# Side-chain substitutions in a minibinder against a Thiomicrospira Hpt domain

The target was an Hpt domain-containing protein from Thiomicrospira, and the sequence used may represent one domain of it. The site was a mostly helical surface combining aliphatic side chains with polar and acidic ones.

Target sequence: MSQPLNFKTLTHLKSVIGDSLAPILRTYLEITPPLVKELEAAIKQANAAEIKRHAHTLKGSSANIGAIDLPSLCLEMEGLARNGDVKKAEALYLKVNQAYRELETAIEQYLTTQPN

Starting binder, 68 residues: MDEKEILKEVKEEVVKYVEEHRGEDKEKIVKDALKLADKFLKDNGFGDSSFLKKAKFKLFFIILEKLQ

All structures and binding outcomes came from prediction, not measurement. Each variant carried substitutions in the binder and was compared with its parent, the best design so far (the incumbent).

## Helix 3 and the neighboring face of helix 2

Our calculations indicated that L64K strongly disfavored complex formation. Binder Leu64, in helix 3, had grazed target Leu13, Val16 and Ile17, whereas lysine packed against Leu13 alone. A charged group probably suited this nonpolar patch poorly.

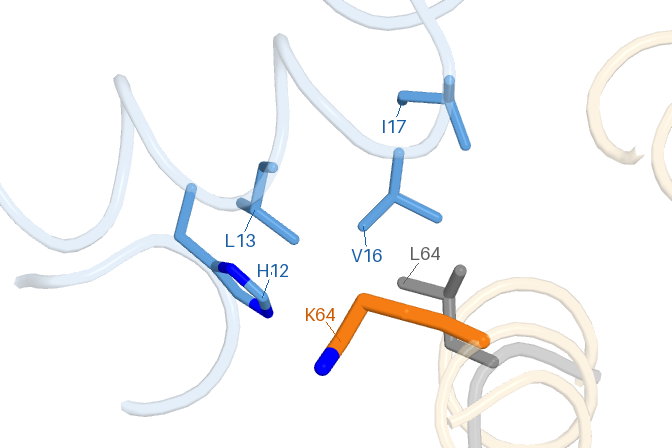
L64K, with the old side chain in gray, the new one in orange, and target His12, Leu13, Val16 and Ile17 in blue. Here and below, any dashes link polar atoms that lie close in one sampled model; the text counts only contacts that most of the models share.

E27S/K53H/K54N/F61W was classified as strongly affinity-reducing in the prediction. The binder adopted a different pose. Its Ser27 lacked the packing against target Ile17, His53 exchanged a salt bridge to target Glu30 for contacts with Ile31, Leu35 and Thr57, and Asn54 left target Ile31 to hydrogen-bond with Thr57. Binder Phe61 had rested against target Ile24, Asn64 and Ile65, but tryptophan only brushed Leu13. No single substitution could be blamed.

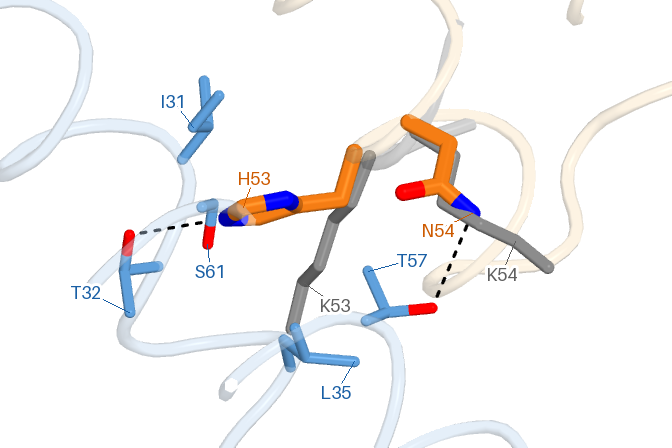
K53H/K54N, with the old binder laid onto the new pose, near target Ile31, Leu35 and Thr57.

Compared with the incumbent, L64F produced tighter predicted binding and was carried forward. Phenylalanine packed against target Leu13 and Val16, which leucine had scarcely reached. Binder Phe61 also gained contact with target Leu13, and binder Gln68 hydrogen-bonded to target His12. The larger nonpolar side chain apparently filled this patch better.

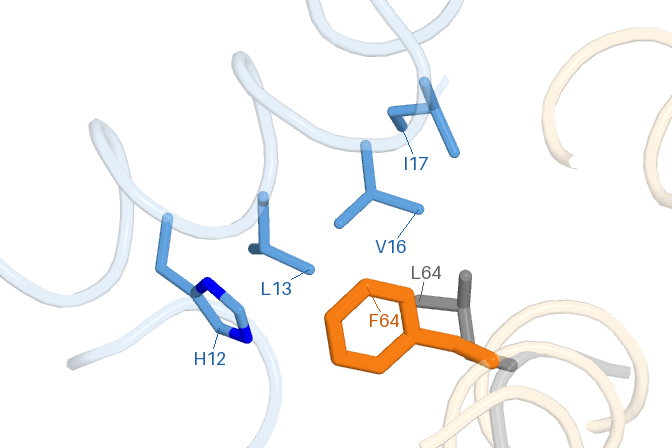
L64F beside target His12, Leu13, Val16 and Ile17.

Calculations indicated that E27I/K54R/F60I/F61L strongly disfavored association. No reliable pose emerged, so the new contacts were unknown. Binder Phe60 and Phe61 had together covered target Leu13, Ile17, Ile24, Asn64 and Ile65, but the effect of replacing these rings could not be separated from the other changes.

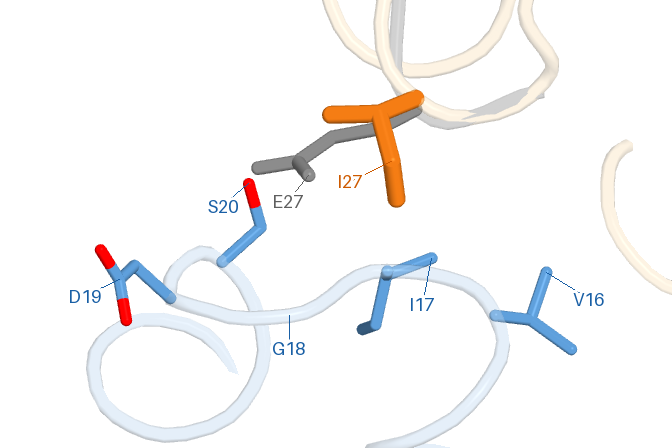
E27I, with the variant laid onto the earlier pose, near target Ile17, Gly18 and Asp19.

The prediction classed E27Y as strongly affinity-reducing. Binder Glu27, in helix 2, had lain against target Ile17, and the tyrosine variant could not be placed with confidence. There may have been too little room for a ring beside the adjoining target loop.

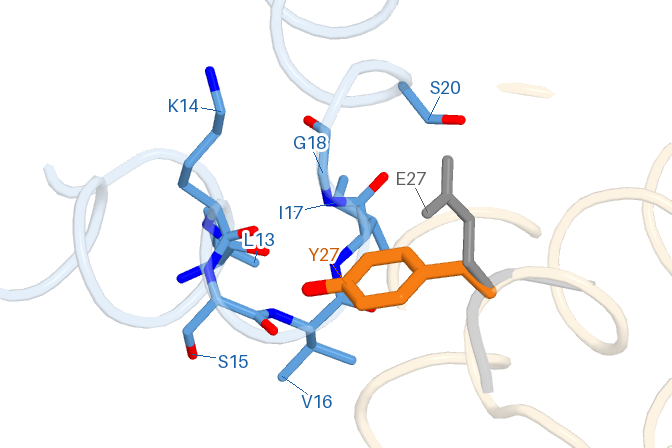
E27Y, with the variant laid onto the earlier pose, near target Val16, Ile17 and Gly18.

## Outlying positions and the center of the interface

E3R produced predicted binding equivalent to the incumbent's and was not retained. Neither side chain at this helix 1 position made steady contact with the target, consistent with the charge reversal having little effect.

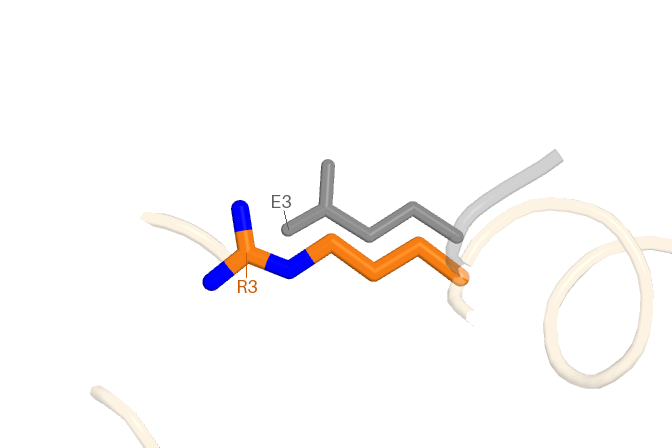
E3R, with no target residue close enough to be drawn.

Our calculations indicated that S50L favored complex formation, and this variant became the incumbent. Binder Ser50, in helix 3, had no persistent partner, whereas leucine reached target Ile31. It probably extended the nonpolar cover that binder Lys54 and Phe57 already gave that residue.

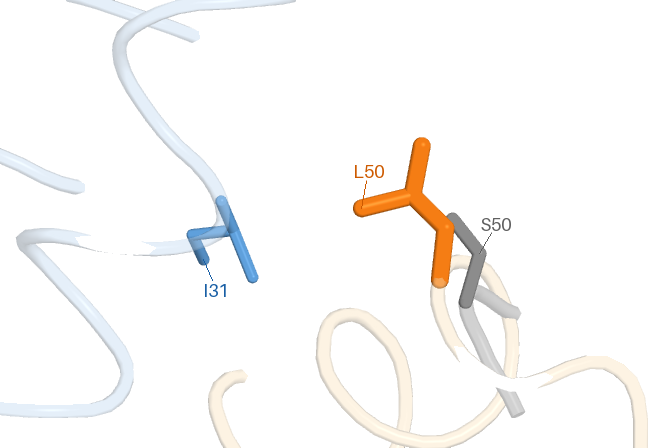
S50L beside target Ile31.

F57M was predicted to be strongly affinity-reducing. Binder Phe57 had nestled among target Ile24, Thr27, Tyr28, Ile31, Ser61 and Ile65. Methionine kept only Thr27 and Tyr28, and binder Leu50 lost target Ile31. A flexible chain, although hydrophobic, seemed unable to replace the broad, rigid ring.

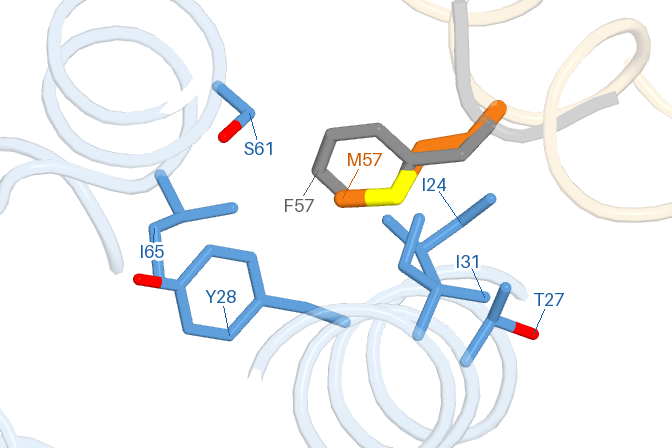
F57M among target Ile24, Thr27, Tyr28, Ile31, Ser61 and Ile65.

Relative to the incumbent, F40Y left modelled binding about the same and was not kept. This helix 2 position made no lasting target contact with or without the hydroxyl.

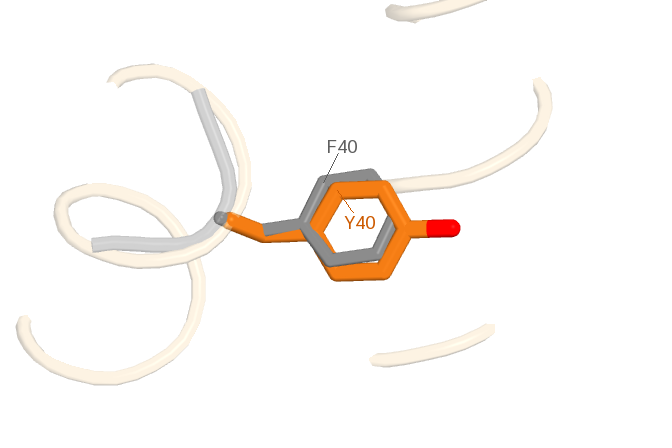
F40Y, with no target residue near enough to be shown.

By our calculations, E27Y/F57M/F60M/Q68A strongly disfavored complex formation. The variant had no dependable pose. It combined two substitutions that had each been damaging alone, replaced the binder ring lying against target Leu13, Ile17 and Ile24, and removed the amide that hydrogen-bonded to target His12.

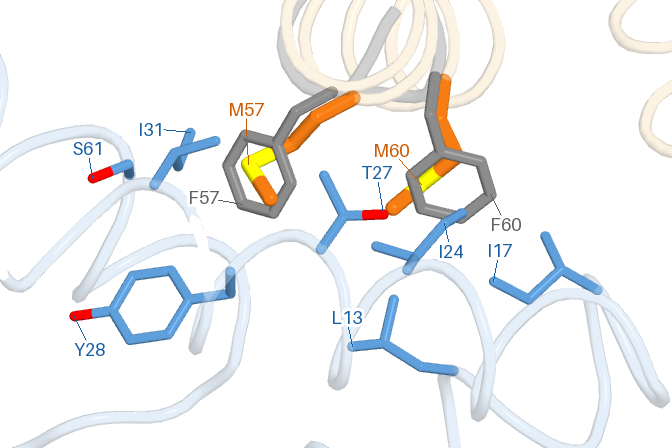
F57M/F60M near target Leu13, Ile17, Ile24, Tyr28 and Ile31.

## The polar rim and the adjoining nonpolar patches

E27Q/S49Y/K54R/F60V was classified computationally as affinity-enhancing and became the incumbent. Binder Gln27 packed against target Ile17 and Gly18, giving up a hydrogen bond to the Asp19 backbone but removing a negative charge near that aspartate. Binder Tyr49 packed against and hydrogen-bonded to target Glu30, where serine had made no steady contact. Binder Arg54 kept target Ile31, while Val60 kept target Ile24 but lost Leu13 and Ile17.

Elsewhere, binder Phe64 gained target Ile17, and binder Lys53 shifted its packing from target Glu30 to Thr27 while preserving the salt bridge. Reduced repulsion and the new tyrosine contact were plausible contributors, but neither was tested alone.

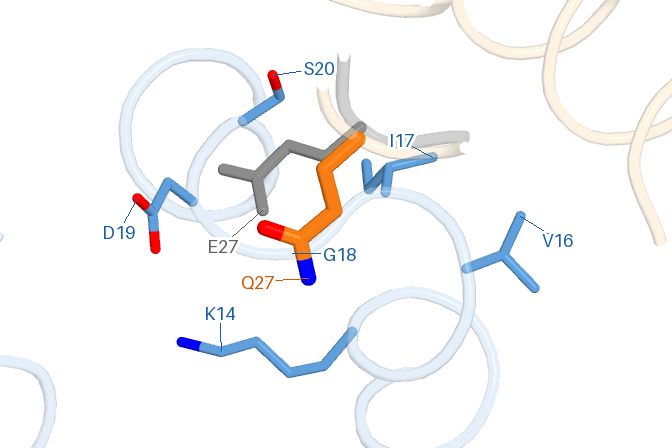
E27Q near target Ile17, Gly18 and Asp19.

Against the new incumbent, F64W produced much looser predicted binding. Both rings contacted target His12, Leu13, Val16 and Ile17, so the contacts did not explain the loss. The bulkier indole may have fitted less comfortably.

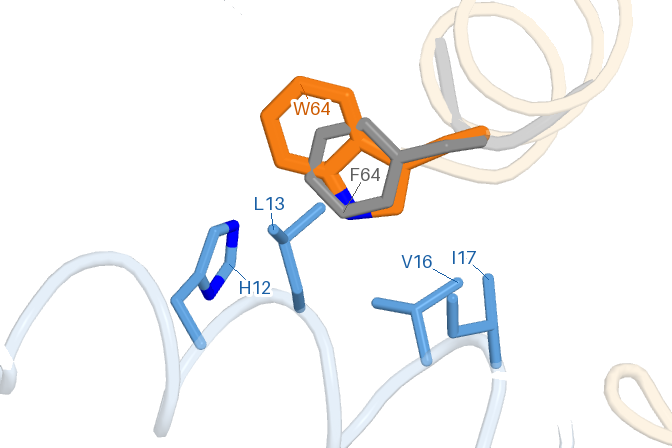
F64W beside target His12, Leu13, Val16 and Ile17.

Calculations indicated that K26F/Q27S/R54W/Q68S disfavored association. Binder Phe26 settled against target Val16, Trp54 spread from target Ile31 to Leu35, Thr57 and Ser61, and Val60 gained target Ile17. However, binder Ser27 only skimmed the target, Ser68 lacked the hydrogen bond to target His12, and Leu50 lost target Ile31. The added packing apparently did not offset these losses.

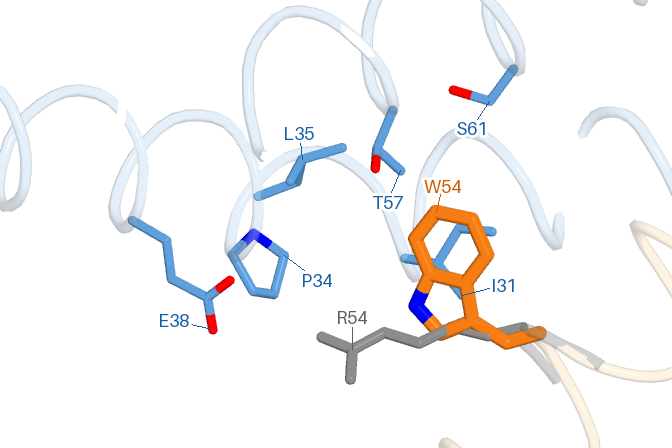
R54W near target Ile31, Leu35, Thr57 and Ser61.

R54Q was classed as affinity-neutral in the prediction and was not adopted. Glutamine lay against target Ile31 as arginine had, suggesting that a positive charge was unnecessary here.

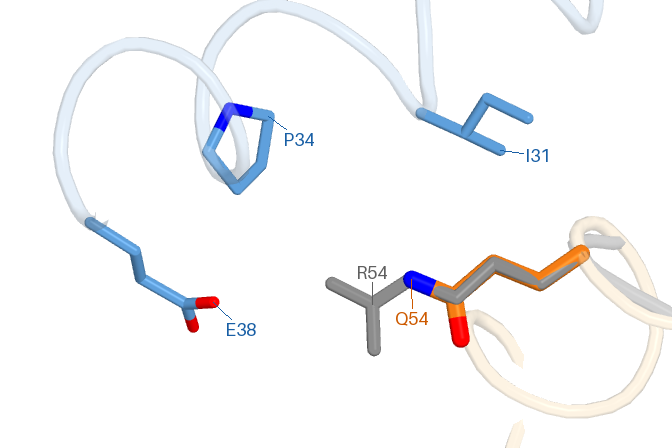
R54Q near target Ile31, Pro34 and Glu38.

## The surface around target Ile17 and Ile24

V30Y produced far looser modelled binding than the incumbent. Binder Val30, in helix 2, had contacted target Ile17, and tyrosine added Ser20 and Ile24. Meanwhile, binder Phe61 lost target Ile65, and binder Phe64 lost target Ile17. The large ring probably made its contacts at the expense of helix 3 packing.

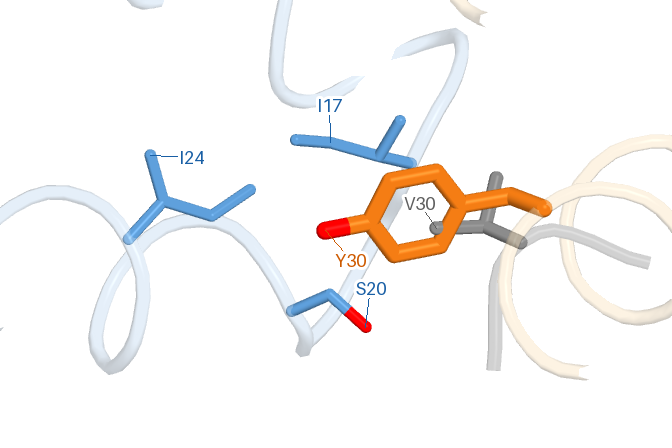
V30Y beside target Ile17, Ser20 and Ile24.

Our calculations indicated that Q27A/K53W/F57L/F61I strongly disfavored complex formation. No trustworthy arrangement of the complex was obtained. Losing the salt bridge to target Glu30 and both rings that met target Ile24 and Ile65 was a plausible cause, although individual effects were unresolved.

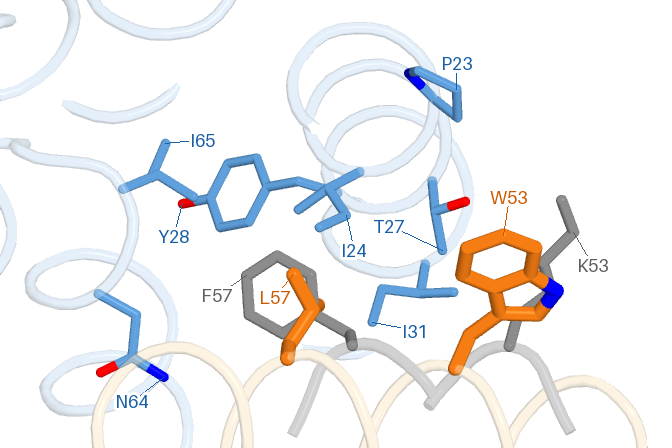
K53W/F57L near target Ile24, Thr27, Tyr28, Ile31 and Ile65.

Q27E/K31E/V60F/F64L was predicted to be affinity-reducing. Neither new glutamate held a steady contact, possibly because target Asp19 repelled them. Binder Phe60 regained target Ile17, and binder Arg54 added target Leu35 and a hydrogen bond to the Ile31 backbone. In contrast, binder Leu64 retained only target Ile17, and binder Val30, Lys53 and Gln68 lost target Ile17, Thr27 and His12, respectively.

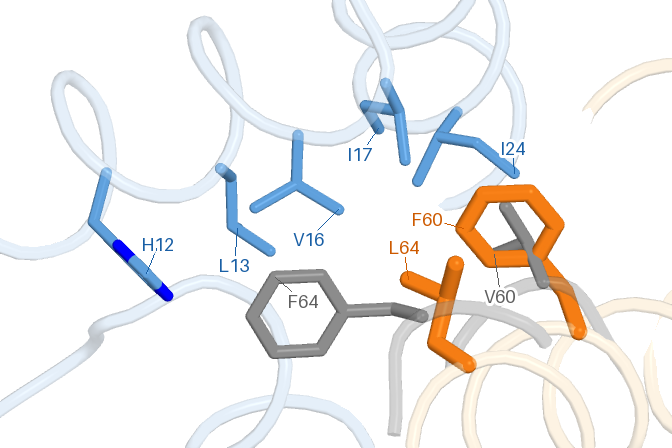
V60F/F64L near target His12, Leu13, Val16, Ile17 and Ile24.

Compared with the incumbent, V30T gave equivalent predicted binding and was not carried forward. Threonine, which shares valine's size and branching, preserved the contact with target Ile17. Together with V30Y, this suggested that size mattered more here than a modest change in polarity.

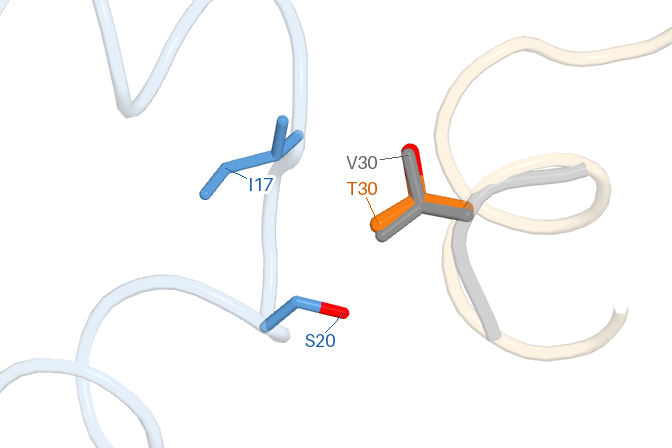
V30T beside target Ile17 and Ser20.

## The interface as a whole

The best design was E27Q/S49Y/S50L/K54R/F60V/L64F. It was predicted to bind far better than the starting design, and its interface was modelled with confidence.

Final sequence: MDEKEILKEVKEEVVKYVEEHRGEDKQKIVKDALKLADKFLKDNGFGDYLFLKRAKFKLVFIIFEKLQ

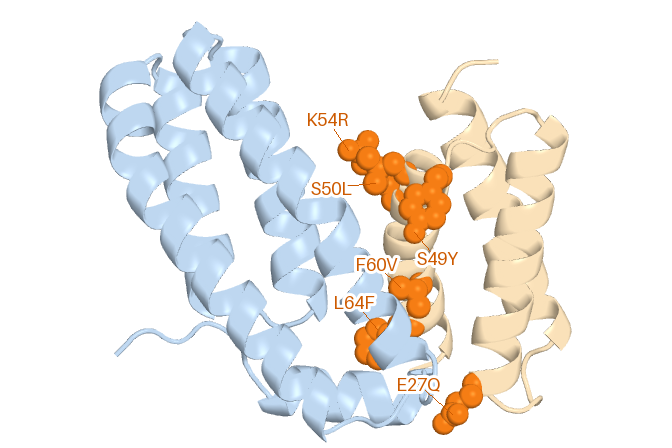
The final complex, with the target in pale blue, the binder in pale orange, and side chains that differ from the start as orange spheres.

The predictions favored a row of phenylalanines on binder helix 3: Phe57 between target Ile24, Tyr28 and Ile31, Phe61 against target Leu13, Ile24, Asn64 and Ile65, and Phe64 on target His12, Leu13, Val16 and Ile17. Single substitutions supported binder Phe57 and Phe64, whereas Phe61 was changed only in combinations. Leucine at binder position 50 added useful cover over target Ile31.

Around this core, the predictions favored a small branched side chain at binder position 30 and accepted arginine or glutamine at 54. Binder Gln27, Tyr49 and Val60 were supported only as part of a group. The best design also kept the salt bridge from binder Lys53 to target Glu30 and the hydrogen bond from binder Gln68 to target His12, neither tested alone. The binder substitutions to avoid, by prediction, were lysine or tryptophan at 64, methionine at 57, and tyrosine at 27 or 30.